The target is an acyl-CoA thioesterase from an Anaerolineales bacterium, possibly a single domain of it.

Target sequence: MNHTGYPYEYVCEIRFRDIDGMGHLNNAVYFTYMESARIHFIADLLETSELNQLGIILGEISCRYLSPAVFGESVAVGQAVTRFGTKSFDLEYQLVAVDRSGATGRKLAQGKATLVGYDYANQCSAVVPEFLKEKIRQQQPNWPIRE

Starting binder: SANAKRTKEPSFELAGEELDLEVIVQGKEIEVTLKNLPGVKLKALAPVMENGIITVTVTVEKDGKTYTKDVTFDDSPYQ

In silico complex, binder last:
């Protein structure tokens, strides 16, 4: 369980359909894995809410590709909130391989995301709800968040 | 991205939205950043480097439809 040292961790199993003809994980799925971690984080934090129903959407995403995973491994996605803005907040990710024995392996990727509050009715940014920020602080009390 | 060789295309249109894609190369590592996303849902962002060319396939979803574009960057040392 704590493969990344991040305050939230979600382990994704590699699906056979995500492997390319060289036996490596398709690079495109790292964004899918980060999205999965993000969705499960919000669901765990708020128990039943979905990210899209909060009026919080992705504004910016980056990924630094370090090495490919291979079939037979799992991908542990570490996630932390690192910054609160008025209408946005930032996430950082570290993805590591987990072998079949459950041992932590090499770094696969590093990611960053900026999520924005979004008012669908007016198609514009909106203030990030304070209750969400408070829940996040409670979930990672020892991980610094810049304001 | 400090000591990185940067290859970029500042903006492109996909699904009626103007998106910004930045690629930074540092040794064997590639960092891809996609900005200005609020009008679309990102489905895939996949860099491939071959023969000094970096191609980033961007796949987004909007209103139930999927859109894909390949954005190409030259990673030649003579850029």
């Amino acid at each position: 369980m704590n493969h990344t040292g991040y305050p939230y961790e979600y382990v994704c199993e590699i699906r056979f359909r995500d492997i390319d003809g060289m036996g490596h994980l398709n690079n495109a799925v790292y964004f899918t894995y980060m999205e999965s971690a993000r969705i499960h984080f919000i669901a765990d934090l708020l128990e039943t809410s979905e990210l899209n129903q909060l009026g919080i959407i992705l504004g910016e995403i980056s990924c630094r590709y370090l090495s490919p995973a291979v079939f037979g491994e799992s991908v542990a996605v570490g996630q932390a909130v690192t910054r609160f803005g008025t209408k946005s907040f930032d996430l950082e990710y570290q993805l590591v391989a987990v072998d079949r024995s459950g041992a932590t392996g090499r770094k696969l990727a590093q990611g960053k995301a900026t999520l924005v509050g979004y008012d669908y009715a007016n198609q514009c940014s909106a203030v990030v709800p304070e209750f969400l920020k408070e829940k996040i602080r409670q979930q990672q009390p020892n991980w610094p968040i810049r304001e | 991205s400090a000591n990185a060789k940067r290859t970029k295309e500042p903006s492109f249109e996909l699904a009626g939205e103007e998106l910004d894609l930045e690629v930074i190369v540092q040794g064997k590592e590639i960092e891809v950043t996609l900005k200005n996303l609020p009008g679309v849902k990102l489905k895939a962002l996949a860099p491939v480097m071959e023969n000094g060319i970096i191609t980033v396939t961007v796949t987004v979803e909007k209103d139930g439809k999927t859109y894909t574009k390949d954005v190409t960057f030259d990673d030649s040392p003579y850029q």

All structures and changes in binding described here are computational predictions, not experimental observations.

## Step 1: positions 29 and 45

E29K+L45A ranks far lower than the starting design, which remains the baseline. In that design, binder Glu29 forms a salt bridge with target Arg64 and rests against target Leu66, while binder Leu45, on the next strand, leans on target Phe31. The variant cannot be placed on the target reliably, so its contacts are unknown. Lysine reverses a charge and alanine removes most of a hydrophobic side chain, and the pair does not show which matters more.

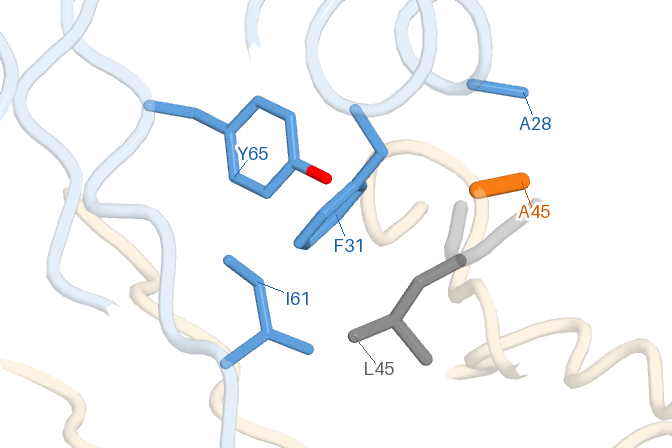
L45A near target Ala28, Phe31, Ile61 and Tyr65, with the variant laid onto the earlier pose; the old side chain is gray, the new one orange and the target's residues blue. These views use one predicted model apiece and draw its polar contacts as dashes; the text goes by what most predictions agree on, which may be fewer bonds.

## Step 2: positions 31 and 37

E31Q+L37N ranks far lower, and neither change is kept. In the baseline, binder Glu31 lies against target Arg64. Binder Leu37, in a loop, covers target Leu58, Gly59 and Glu60 and makes a backbone hydrogen bond with Gly59. Again, no dependable bound structure emerges. Glutamine removes a negative charge beside an arginine, and asparagine puts a polar amide against a partly nonpolar surface, so either could plausibly be responsible.

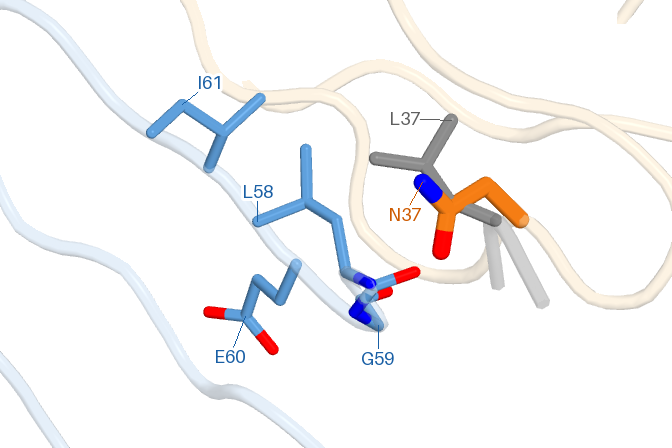
L37N beside target Leu58, Gly59, Glu60 and Ile61, with the variant laid onto the earlier pose.

## Step 3: positions 30 and 45

With I30L+L45I, the design ranks higher and becomes the baseline. Binder Ile30 holds target Tyr65 through a backbone hydrogen bond; leucine keeps that bond and also packs against the tyrosine. Binder Ile45 touches target Phe31 just as leucine does, although neighboring binder Ala46 loses contact with target Ala28.

Both changes preserve size and hydrophobicity while moving a branch point. Leucine branches farther from the backbone, which may suit the approach to Tyr65, but the gain belongs to the pair.

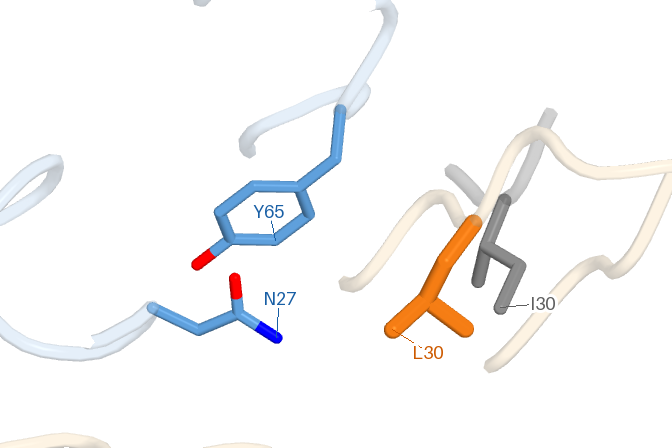
I30L with target Asn27 and Tyr65.

## Step 4: positions 26 and 36

Q26K+N36T ranks lower and is dropped. Binder Gln26 only grazes target Arg64, and lysine brings a like charge close to it. At binder position 36, threonine retains asparagine's backbone hydrogen bond with target Gly59 and adds a bond to the backbone of target Leu58.

The surrounding loop trades contacts. Binder Pro38 gains target Ile57 and Tyr118, but binder Leu37 loses its packing against Leu58 and Gly59 and its backbone bond to Gly59. That loss, the charge repulsion or both may outweigh the new hydrogen bond.

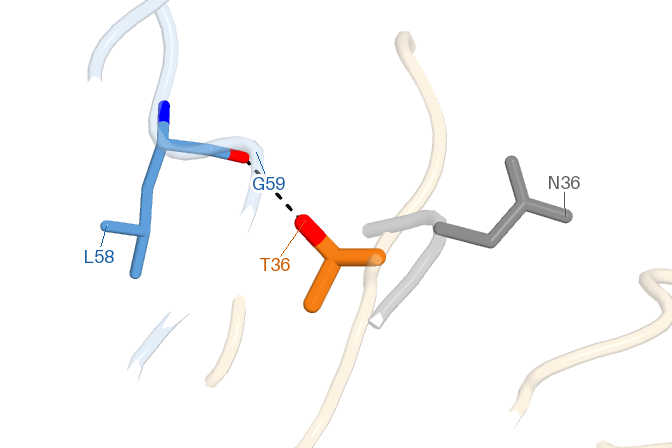
N36T beside target Leu58 and Gly59, with the old binder laid onto the new pose.

## Step 5: positions 29 and 38

E29R+P38N ranks higher, and both changes enter the baseline. Binder Arg29 still rests on target Leu66, but the salt bridge with target Arg64 gives way to two positive charges close together. Binder Pro38 sits against target Gly59, whereas asparagine only brushes target Ile57, Leu58, Gly59, Val116 and Tyr118. Binder Leu37 also loses contact with target Glu60.

These contacts do not explain the improvement, though removing proline might relax the loop. The salt bridge is evidently dispensable here, so positive charge at position 29 is an incomplete explanation for step 1.

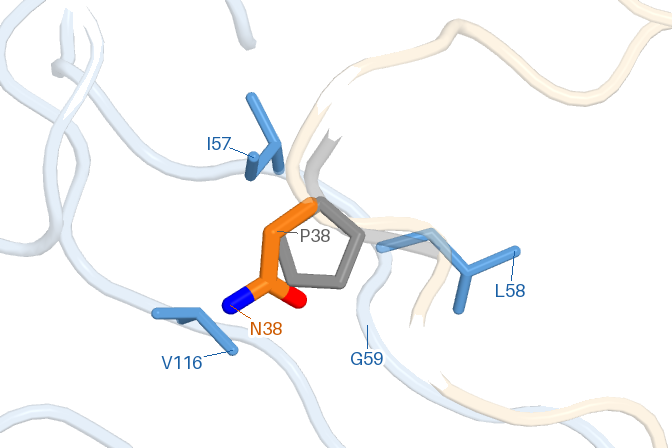
P38N among target Ile57, Leu58, Gly59 and Val116.

## Step 6: positions 31 and 45

E31D+I45D ranks far lower, leaving the baseline as it is. Binder Asp31 stays against target Arg64 and gains a salt bridge with it. Binder Asp45 still touches target Phe31, but now presents a carboxylate to the aromatic ring, where shedding water is probably costly.

Nearby, binder Pro47 loses both its backbone hydrogen bond to target Asn27 and its contact with target Phe31. Binder Arg29 moves from target Leu66 to Arg64. Added packing, of binder Val32 on target Tyr65 and binder Leu37 on target Glu60, does not make up the difference.

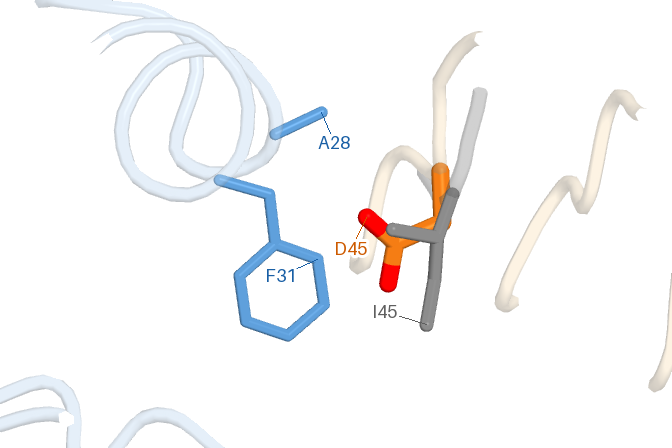
I45D next to target Ala28 and Phe31.

## Step 7: positions 31 and 32

E31D+V32L ranks lower and is set aside. Binder Asp31 again forms the salt bridge with target Arg64. Binder Leu32 keeps valine's backbone hydrogen bond with target Cys63 and reaches farther, to target Phe31 and Tyr65. Binder Arg29 gains packing on Arg64, and binder Leu37 on target Glu60.

Binder Pro47, however, again loses its bond to target Asn27 and its contact with Phe31. The larger leucine may compete for that space, but the same losses appear in step 6 with valine in place, so Asp31 could also contribute.

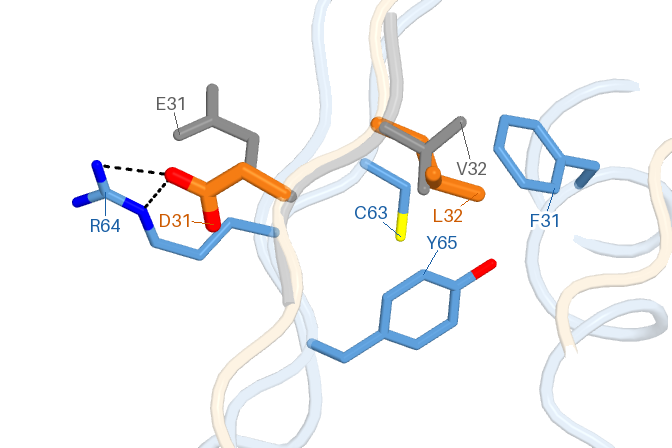
V32L and E31D with target Phe31, Cys63, Arg64 and Tyr65.

## Step 8: positions 38 and 45

N38L+I45L ranks about level with the baseline and is not adopted. Where binder Asn38 only skims the surface, leucine settles against target Ile57 and Val116, a sensible nonpolar match. Binder Leu45 keeps the contact that isoleucine makes with target Phe31. Both changes may be nearly neutral, or a gain from one may cancel a loss from the other.

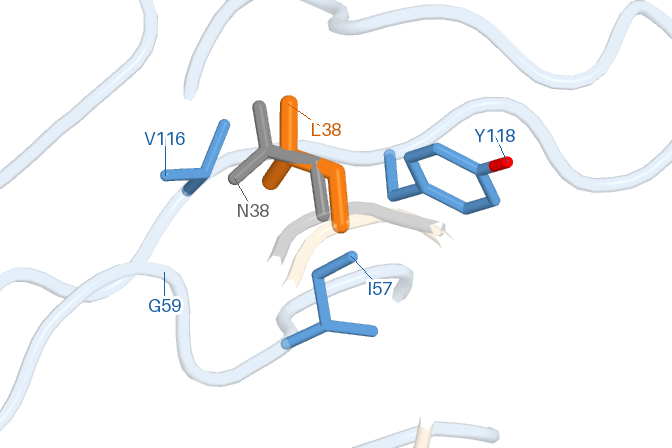
N38L facing target Ile57, Gly59, Val116 and Tyr118.

## Step 9: positions 8 and 38

K8Y+N38L ranks higher and becomes the new baseline. Binder Leu38 replaces asparagine's glancing contacts with packing on target Ile57. Binder position 8, on the first strand, has no consistent contact with the target as either lysine or tyrosine, so any effect there is presumably indirect.

Leucine on Ile57 is the visible gain, yet step 8 includes it without improving. The difference could come from Tyr8, from retaining binder Ile45, or from both.

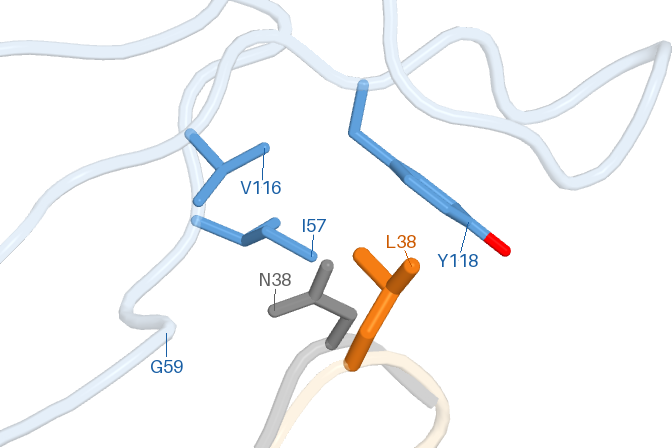
N38L shown against target Ile57, Gly59, Val116 and Tyr118.

## Step 10: positions 30 and 32

L30V+V32L ranks far lower, so the baseline stands. Binder Val30 keeps both the backbone bond and the packing that leucine makes with target Tyr65. Binder Leu32 keeps its backbone bond with target Cys63 and also reaches Tyr65, while binder Leu37 regains target Glu60.

Once more, binder Pro47 loses its hydrogen bond to target Asn27 and its contact with target Phe31. This now happens without Asp31, which strengthens the suspicion that extra bulk at position 32 displaces the proline. The smaller side chain at 30 may add to the cost.

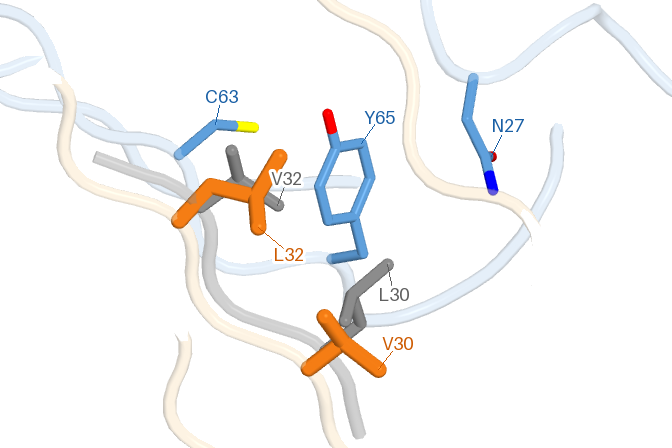
V32L and L30V with target Asn27, Cys63 and Tyr65.

## Step 11: positions 30 and 38

The pair L30I+L38F ranks lower and is discarded. Binder Ile30 preserves the backbone bond and packing with target Tyr65. Binder Phe38 keeps leucine's contact with target Ile57 and extends to target Gly59 and Val116.

Nothing lost at the interface accounts for the drop. Returning to isoleucine may undo part of the gain in step 3, or the rigid ring may fit the loop less comfortably than leucine.

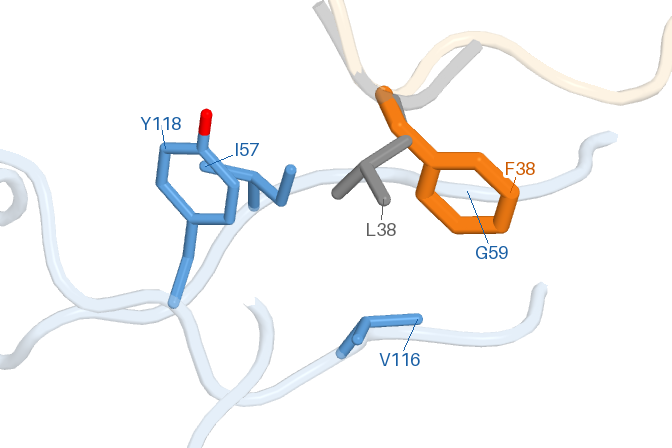
L38F near target Ile57, Gly59, Val116 and Tyr118.

## Step 12: positions 31 and 37

E31D+L37I ranks lower, and the baseline is retained. Binder Asp31 makes its salt bridge with target Arg64. Binder Ile37 reproduces leucine's packing on target Leu58 and Gly59, along with the backbone bond to Gly59, and binder Leu38 now touches Gly59 too.

Elsewhere, binder Arg29 leaves target Leu66 and binder Pro47 leaves target Phe31. All the Asp31 variants so far lose that proline contact, so the shorter acid may obtain its salt bridge by shifting the binder, although it is never tested alone.

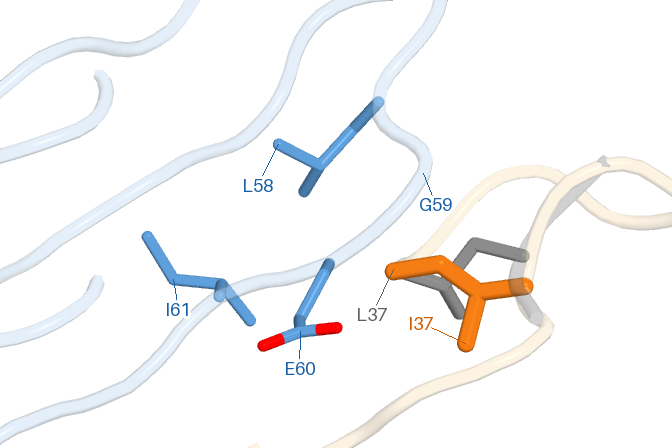
L37I along target Leu58, Gly59, Glu60 and Ile61.

## Step 13: positions 29 and 35

With R29W+K35E, the design ranks lower, and neither change goes forward. Binder Trp29 removes the like-charge pairing with target Arg64 and packs against that residue, but gives up target Leu66. Binder Glu35 lies against target Glu60, as lysine does, now placing two negative charges together. Binder Leu37 also picks up Glu60.

Repulsion at position 35 is a plausible cause, as is the loss of Leu66. Step 5 cautions against judging by charge alone.

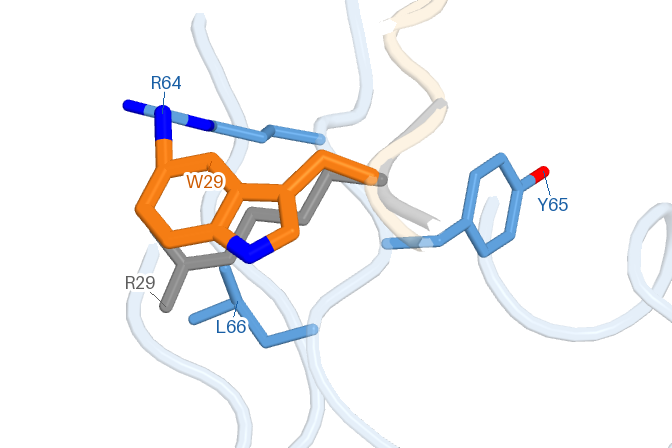
R29W beside target Arg64, Tyr65 and Leu66.

## Step 14: positions 31 and 37

E31R+L37I ranks far lower and is not kept. Binder Arg31 stays against target Arg64, replacing an opposite charge with a like one, while binder Arg29 is no longer close to that charge. Binder Ile37 keeps the loop's packing and backbone bond and adds target Glu60. Binder Pro47 loses target Phe31.

This variant differs from that of step 12 only at position 31, so arginine fares worse there than aspartate. Repulsion from Arg64 is the likely reason.

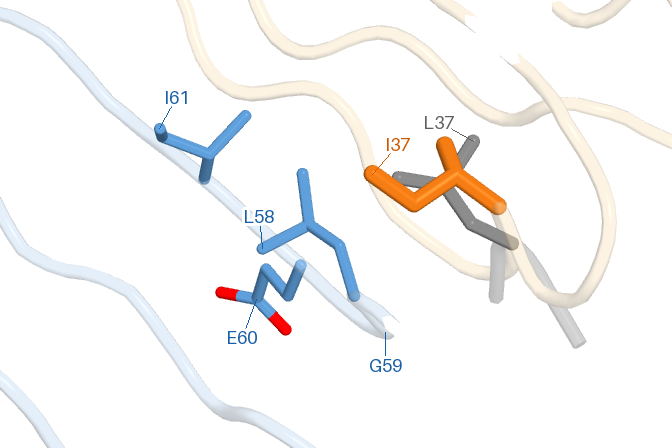
L37I with target Leu58, Gly59, Glu60 and Ile61.

## Step 15: positions 32 and 47

V32F+P47V ranks lower, and the baseline carries on. Binder Phe32 keeps the backbone bond with target Cys63 and spreads across target Ile61, Ser62, Cys63 and Tyr65. Binder Val47 retains proline's backbone bond to target Asn27 and its contact with Tyr65, but stops packing on Asn27 and target Phe31.

Binder Leu42 gains Phe31, binder Ala46 gains target Ala28, and binder Leu37 gains target Glu60. Broader contact thus brings no predicted advantage. Crowding by the ring or loss of proline's snug, rigid fit could explain this.

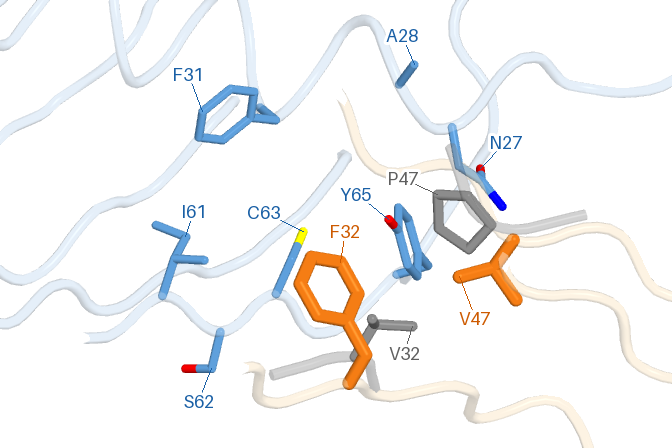
V32F and P47V among target Asn27, Ala28, Phe31, Ile61, Ser62, Cys63 and Tyr65.

## Step 16: positions 34 and 35

L34P+K35L ranks far lower and is rejected. In the baseline, binder Leu34 makes a backbone hydrogen bond with target Ile61, and binder Lys35 lies against target Glu60. The variant's position on the target is too uncertain to read. Proline lacks an amide hydrogen and distorts strands, so it probably disrupts the pairing, while leucine removes a charge that complements Glu60.

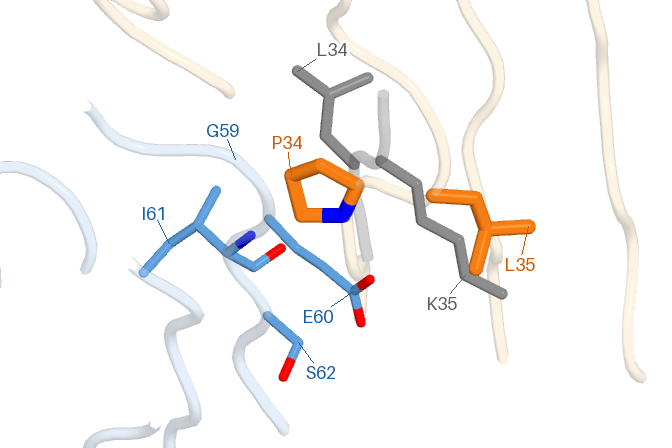
L34P and K35L beside target Gly59, Glu60, Ile61 and Ser62, with the variant laid onto the earlier pose.

## What the predictions favor

The best design is the baseline from step 9, which differs from the start by K8Y+E29R+I30L+P38L+L45I. It ranks far higher than the starting design, and its interface is predicted with confidence.

Final binder: SANAKRTYEPSFELAGEELDLEVIVQGKRLEVTLKNLLGVKLKAIAPVMENGIITVTVTVEKDGKTYTKDVTFDDSPYQ

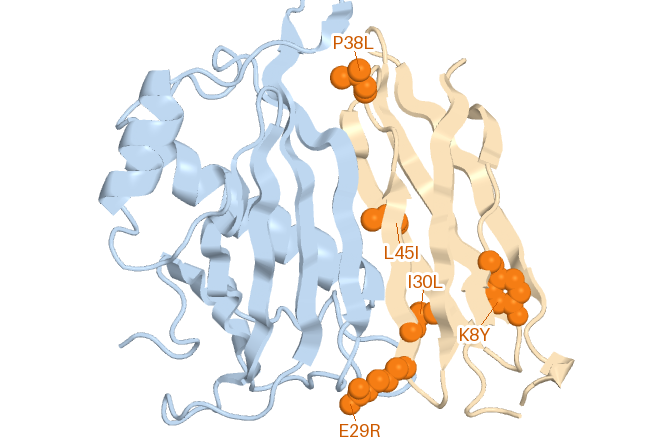
The whole final complex, with the target pale blue, the binder pale orange and the side chains that differ from the start as orange spheres.

The predictions favor a binder that pairs with the target's exposed strand. Binder positions 30, 32 and 34 make backbone hydrogen bonds with target Tyr65, Cys63 and Ile61, and loop positions 36 and 37 continue the pairing at Gly59. Proline is best kept out of this strand.

Medium-sized nonpolar side chains are favored around that pairing: binder Leu30 on target Tyr65, Leu37 and Leu42 on target Leu58, Leu38 on target Ile57, and Ile45 on target Phe31. Position 32 appears to need a compact residue such as valine. Binder Pro47 is worth preserving against target Asn27, Phe31 and Tyr65, since every variant that loses its Phe31 contact ranks lower.

On the charged face, the predictions favor binder Glu31 beside target Arg64 and binder Lys35 beside target Glu60, with binder Thr33 resting on target Glu60 and Ser62. Position 29 accommodates arginine against target Leu66 despite the nearby positive charge.

Changes to avoid are arginine at 31, bulk at 32, loss of the positive charge at 35, a polar residue at 37, and a very small or acidic residue at 45, though most of this evidence comes from paired changes. An extra salt bridge or wider packing is not expected to help if it dislodges contacts already in place.